The starting design is a 64-residue minibinder whose two helices lie across the β-strands of its target, a cupin type-2 domain-containing protein from unclassified Candidatus Rokubacteria. All structures and binding effects here are computed, not measured.

Target sequence: MKIRVRDRVAYQPDRMAKIALAATSRVQLDLYCVAPGQEQKPHTHADQDKVYLVLEGEGRFTVGEAQDRLRSGEAIVAPAGTPHGLVNDGPAPLLVLVVVTPPPPHA

Starting binder: SAEERERIFERELDAVLEAVMNLNRALEKLPIGDRKGRMAAIQGLLDGFEAATENIRRELRAAQ

Structure prediction before any mutation:
């Protein structure tokens, strides 16, 4: 599979961008482009595991009751049934690869 | 050089995408409801991401 991730990077002024890169019957692969101050509000997936892989920048990630600051090269897993979210509370853009498995029902 | 750094970063992205495809292949071998197997396969993705990150750090140091 060939994906030119840098060519898909796009930041939006009003909210973080969520860009679908690929999907199979088993995984959904998205790119989150999170400008400073933007966030993914906490939410829960009943049946899906989610993996955040930080490619560039850093941010504060919430999984369950824990909060961790992650930077480029770091990852965190939000298992099914666990509340999770993120915020870019720093001055630089945050770029995150996101894997959801299995894909959401509307993916 | 700036060009070499960009090529190194592109190779990291390719390696991370390959780790995602390896996860997909591992999941295809599992029953869809196998949550333990799914989490074990996710560990493989985490290992692949860590390896790609370590390779990029090593190459960037060598390019300095």
């Amino acid at each position: 599979m060939k994906i030119r991730v840098r060519d898909r990077v796009a930041y939006q002024p009003d909210r973080m961008a969520k860009i679908a890169l690929a999907a199979t019957s088993r995984v959904q692969l998205d790119l989150y482009c999170v400008a400073p101050g933007q966030e993914q509000k906490p939410h829960t997936h009943a049946d899906q595991d989610k993996v955040y892989l930080v490619l560039e920048g850093e941010g504060r990630f919430t999984v369950g009751e824990a909060q961790d600051r992650l930077r480029s090269g770091e990852a965190i897993v939000a298992p099914a049934g666990t509340p999770h979210g993120l915020v870019n509370d720093g001055p630089a853009p945050l770029l995150v690869l996101v894997v959801v498995t299995p894909p959401p029902p509307h993916a | 050089s700036a060009e070499e750094r960009e090529r190194i970063f592109e190779r990291e992205l390719d390696a991370v995408l390959e780790a995602v495809m390896n996860l997909n292949r591992a999941l295809e071998k599992l029953p869809i409801g196998d949550r333990k197997g799914r989490m074990a396969a996710i560990q493989g993705l985490l290992d692949g991401f860590e390896a790609a990150t370590e390779n990029i750090r090593r190459e960037l140091r060598a390019a300095q």

Binder residues Val20, Ile42, Leu45, Leu46 and Phe49 cover a hydrophobic surface that includes the target's Val51, Leu53, Val77 and Val99. Beside it, binder Leu27 rests against target Arg26, and binder Arg38 forms a salt bridge with target Asp49. Each mutant changes the running best binder, initially this design.

What do glutamine in place of Leu27, isoleucine in place of Arg35 and methionine in place of Phe49 do to affinity?

Prediction: They lower it sharply. No reliable bound arrangement emerges. Leu27 and Phe49 both lay against the target while Arg35 only grazed it, so their loss is the likelier cause.

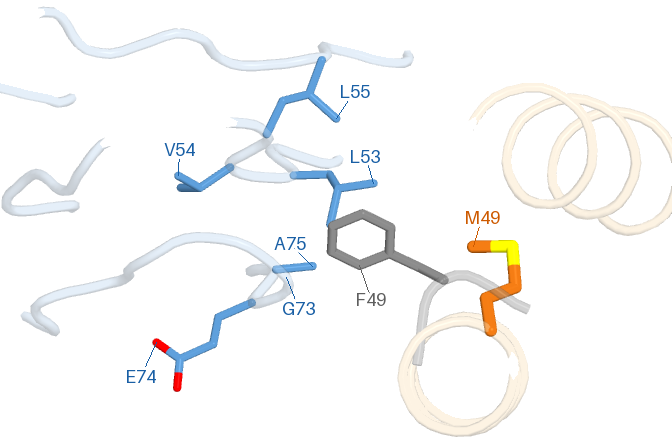
Methionine in place of Phe49 near target Leu53 and Ala75, with the old side chain gray, the new one orange and target residues blue. Here and below, any dashes link polar atoms that lie close in one sampled model; only those that persist from model to model count as bonds in the text.

Do isoleucine in place of Leu17 and glutamate in place of Arg57 make the association less stable?

Prediction: No, it becomes more stable, and this mutant is the new running best. Isoleucine meets target Ile3 and Val5 as leucine did, and position 57 stays off the interface, so the contacts do not explain the gain.

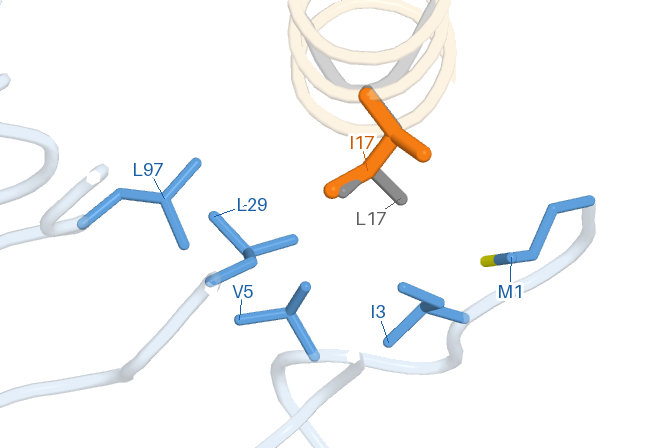
Isoleucine in place of Leu17, near target Ile3 and Val5.

Up, down or flat: how does binding move with tyrosine in place of both Asp14 and Arg38?

Prediction: Down. Salt bridges to target Lys2 and Asp49 disappear. The tyrosines still touch those residues, and Tyr38 hydrogen-bonds to the aspartate, but neutral rings are probably poor substitutes for complementary charges.

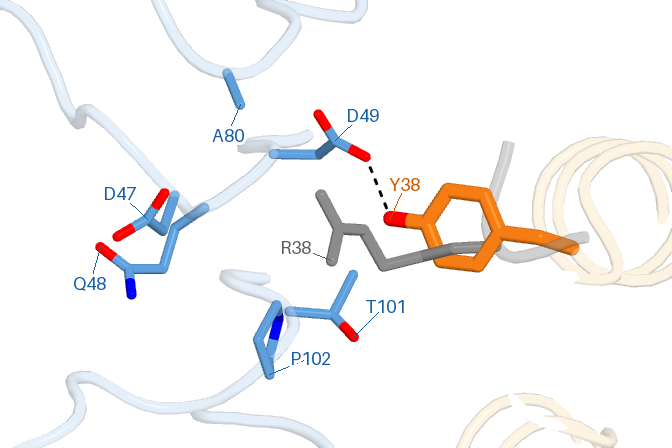
Tyrosine in place of Arg38, near target Asp47, Asp49 and Thr101.

What happens to affinity with serine in place of Ala15, leucine in place of Ile17 and tyrosine in place of Ile56?

Prediction: It rises, and all three changes carry forward. The restored leucine touches target Ile3 but lacks isoleucine's contact with target Val5, while positions 15 and 56 make no lasting contact. Nothing here accounts for the improvement.

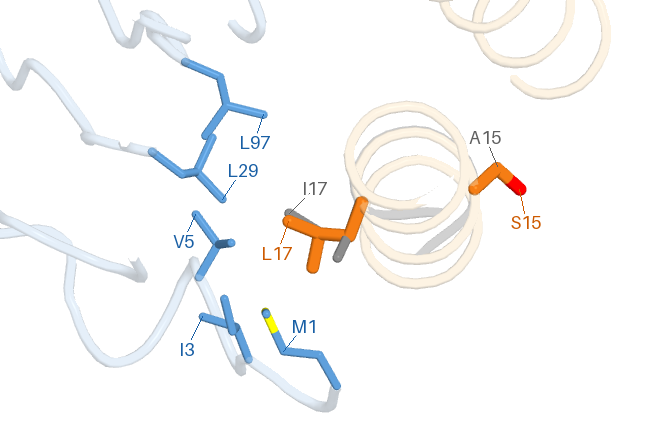
Leucine in place of Ile17 and serine in place of Ala15, with target Ile3 and Val5.

Is the complex less stable with serine in place of Arg35 and glutamate in place of Arg38?

Prediction: Yes, it is less stable. The arginines paired with target Asp47 and Asp49. Ser35 now loses touch with the target, and Glu38 brings a negative charge close to target Asp49, which probably repels it.

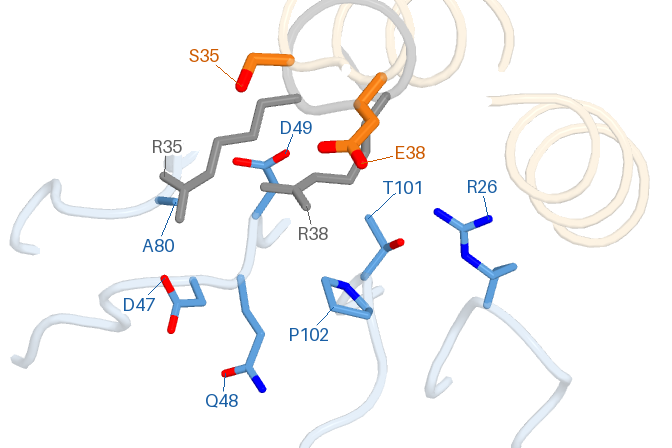
Glutamate in place of Arg38 and serine in place of Arg35, near target Asp47 and Asp49.

Does binding go up, go down or stay flat with tyrosine in place of Leu27 and leucine in place of Thr53?

Prediction: Far down. The binder cannot be placed with confidence. Leu27 fitted against target Arg26 and Thr101, and Thr53 against target Gly73; either larger replacement may crowd its site.

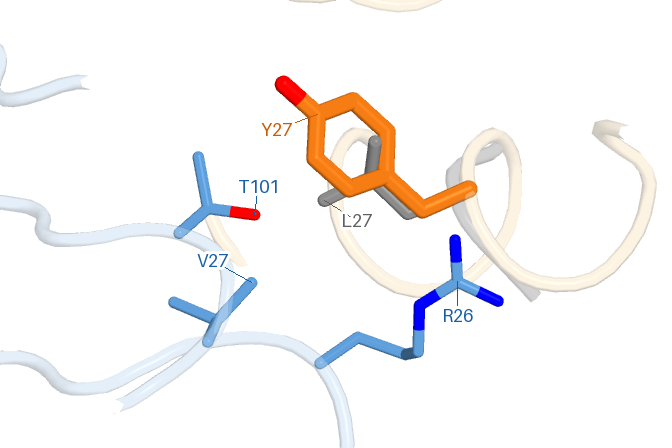
Tyrosine in place of Leu27, near target Arg26, Val27 and Thr101.

What do threonine in place of Glu6 and methionine in place of Val16 do to affinity?

Prediction: They lower it. Position 6 loses its salt bridge with target Arg6. Methionine reaches target Leu55, whereas valine only brushed target Leu53 and Leu97. The lost charge pair, the added bulk or both could be responsible.

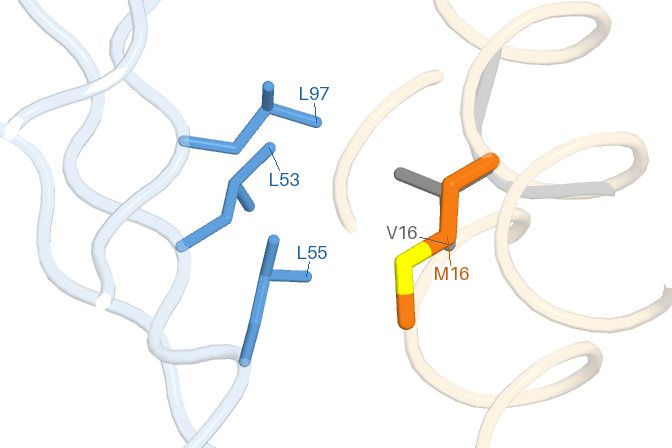
Methionine in place of Val16, near target Leu53, Leu55 and Leu97.

Do methionine in place of Leu13 and serine in place of Asn24 destabilize the association?

Prediction: No, stability is about the same, and the running best stands. Methionine keeps leucine's hydrophobic contacts with target Val5 and Leu55, and serine preserves the hydrogen bond to target Thr24. Each seems able to do its predecessor's job.

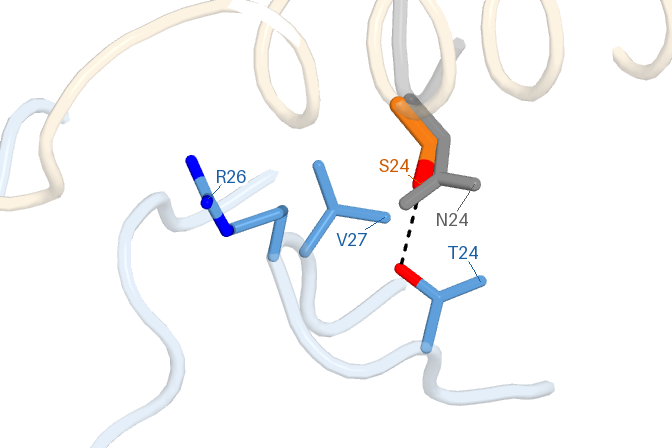
Serine in place of Asn24, near target Thr24 and Val27.

Up, down or flat: where does binding go with methionine in place of Leu46 and histidine in place of Phe49?

Prediction: Down. Met46 keeps target Val77 and picks up target Ala75, which position 49 gives up. Histidine still meets target Leu53, but its more polar ring may suit that greasy surface less well. Binder Leu45 also loses target Val99.

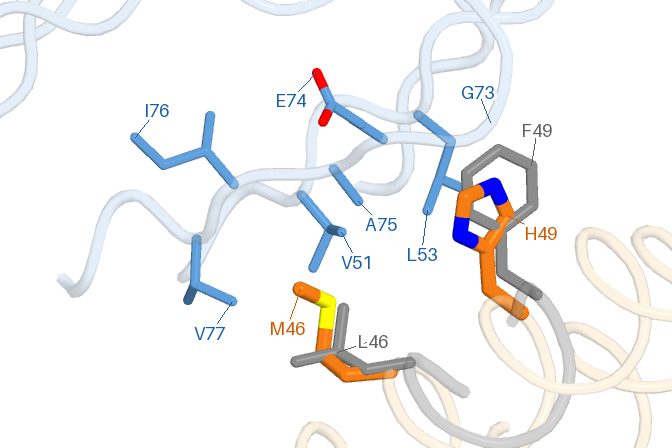
Histidine in place of Phe49 and methionine in place of Leu46, near target Leu53, Ala75 and Val77.

What do aspartate in place of Glu6 and isoleucine in place of Phe9 do to affinity?

Prediction: Nothing meaningful, and neither is kept. The shorter acid still pairs with target Arg6. Isoleucine also leans on that arginine but drops the ring's contact with target Glu56, apparently at little cost.

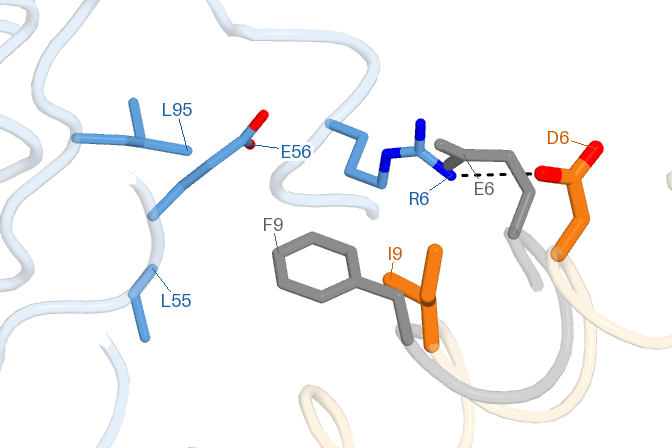
Isoleucine in place of Phe9 and aspartate in place of Glu6, near target Arg6 and Glu56.

Is the association less stable with isoleucine in place of Val16, glutamate in place of Leu30 and lysine in place of Phe49?

Prediction: Yes, much less stable. Position 16 remains at the margin of contact, and position 30 keeps its backbone hydrogen bond to target Arg26. Lysine bonds to the backbone of target Gly73, but puts a charge where phenylalanine covered target Leu53 and Ala75, plausibly a costly exchange. Binder Met39 also loses target Val77 and Pro79.

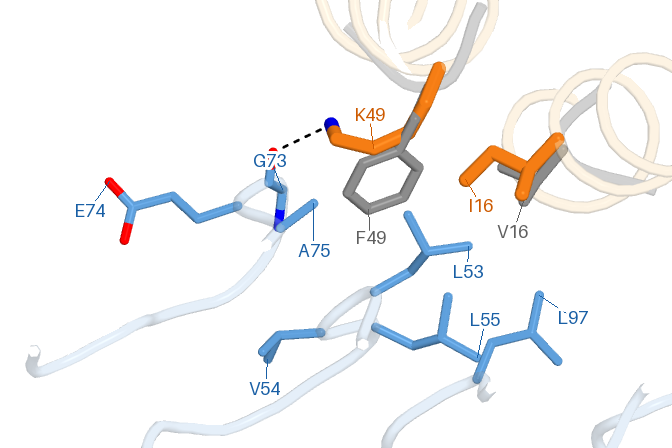
Lysine in place of Phe49 and isoleucine in place of Val16, near target Leu53, Gly73 and Ala75.

Is binding up, down or flat with phenylalanine in place of Leu13 and leucine in place of Val20?

Prediction: Down. Phenylalanine adds contacts with target Ile3 and Leu97, and position 20 keeps target Leu29 and Val99. However, binder Met21, Leu23 and Leu45 lose contacts, suggesting that extra bulk here disturbs the fit elsewhere.

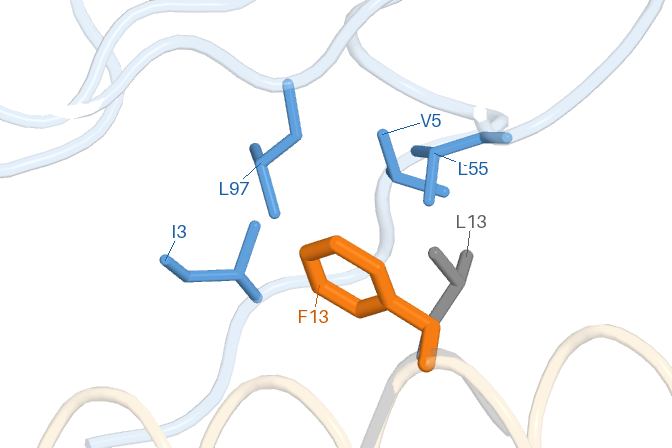
Phenylalanine in place of Leu13, near target Ile3, Val5, Leu55 and Leu97.

What happens to affinity with arginine in place of Phe9 and tyrosine in place of Glu12?

Prediction: It rises, making this the running best. Where phenylalanine merely rested against target Arg6 and Glu56, arginine forms a salt bridge with that glutamate and a hydrogen bond to the backbone of target Leu55. Tyr12 only skims target Gly73, so the arginine looks the likelier contributor, though it is not tested alone. Binder Glu10 also gains a salt bridge with target Arg6.

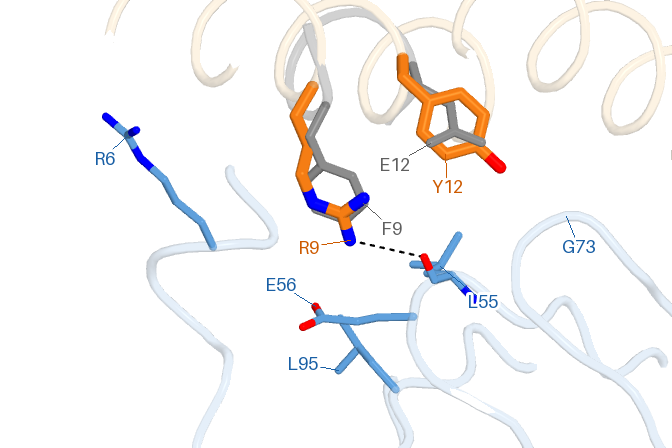
Arginine in place of Phe9 and tyrosine in place of Glu12, near target Leu55, Glu56 and Gly73.

Do glutamine in place of Glu6 and serine in place of Thr53 make the complex less stable?

Prediction: No, stability holds about steady, and neither is adopted. Serine still touches target Gly73, while glutamine gives up the salt bridge with target Arg6. That bridge seems dispensable here, perhaps because binder Glu10 pairs with the same arginine.

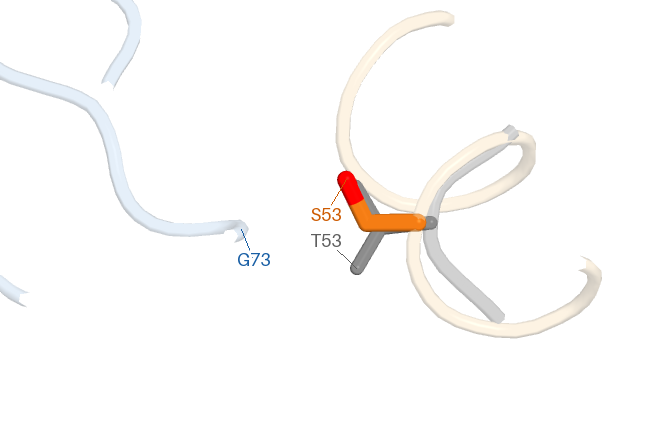
Serine in place of Thr53, near target Gly73.

Up, down or flat: how does binding respond to arginine in place of Glu10 and tryptophan in place of Asp14?

Prediction: Flat, so the running best stays. Position 10 loses its salt bridge with target Arg6, and tryptophan finds no steady partner where aspartate grazed target Lys2 and Ile3. The remaining bridge from binder Glu6 may be enough.

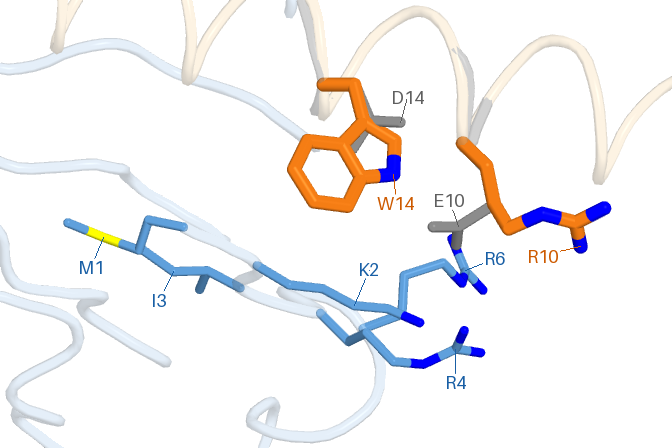
Tryptophan in place of Asp14 and arginine in place of Glu10, with target Lys2, Ile3 and Arg6.

What do methionine in place of Leu30, tryptophan in place of Arg35 and histidine in place of Arg38 do to affinity?

Prediction: They lower it greatly. The salt bridges to target Asp47 and Asp49 vanish, as does position 30's backbone hydrogen bond to target Arg26. Tryptophan makes no stable contact. Histidine retains target Thr101 but, being shorter and mostly uncharged, probably cannot stand in for arginine.

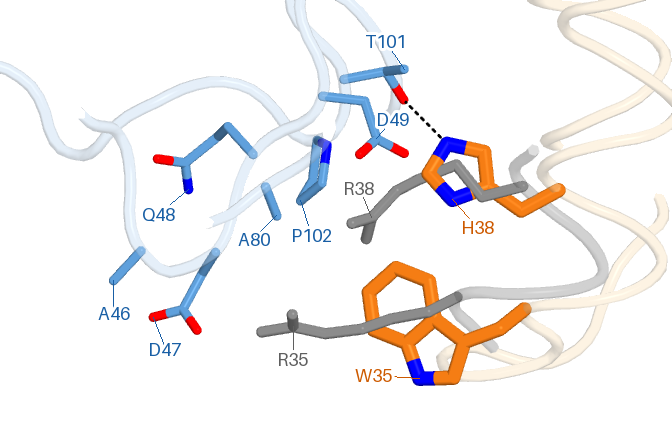
Histidine in place of Arg38 and tryptophan in place of Arg35, near target Asp47, Asp49 and Thr101.

The best design overall carries Arg9, Tyr12, Ser15, Tyr56 and Glu57, with leucine restored at position 17. It is predicted to bind far better than the start, through a confidently modelled interface.

Final binder: SAEERERIRERYLDSVLEAVMNLNRALEKLPIGDRKGRMAAIQGLLDGFEAATENYERELRAAQ

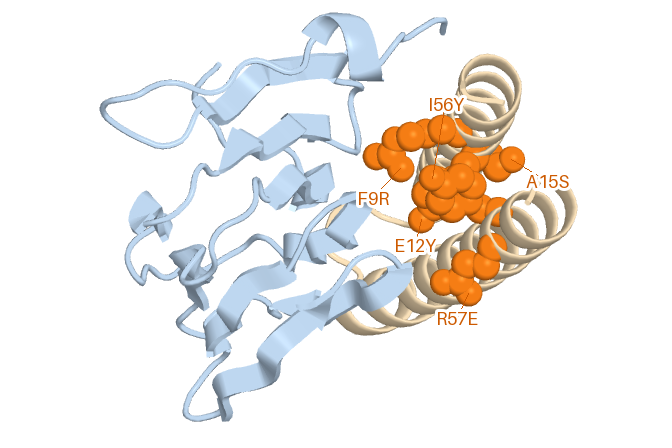
The final complex, with the target pale blue, the binder pale orange and side chains that differ from the start as orange spheres.

What does this target want from a binder? The predictions favor a hydrophobic center, with Phe49 over target Leu53 and Ala75, Leu27 against target Arg26 and Thr101, and moderately sized aliphatic side chains at binder positions 13, 17, 20, 42, 45 and 46. Around it they favor complementary charges: binder Arg9, Arg35 and Arg38 facing target Glu56, Asp47 and Asp49 respectively, and an acid at position 6 or 10 for target Arg6. Position 24 suits a small hydrogen-bonding side chain.

Because every mutant combines changes, blame for any single one is an inference. Still, the predictions argue against removing the positive charge at binder position 38, replacing Leu27 or Phe49, or enlarging positions 13 and 20 together.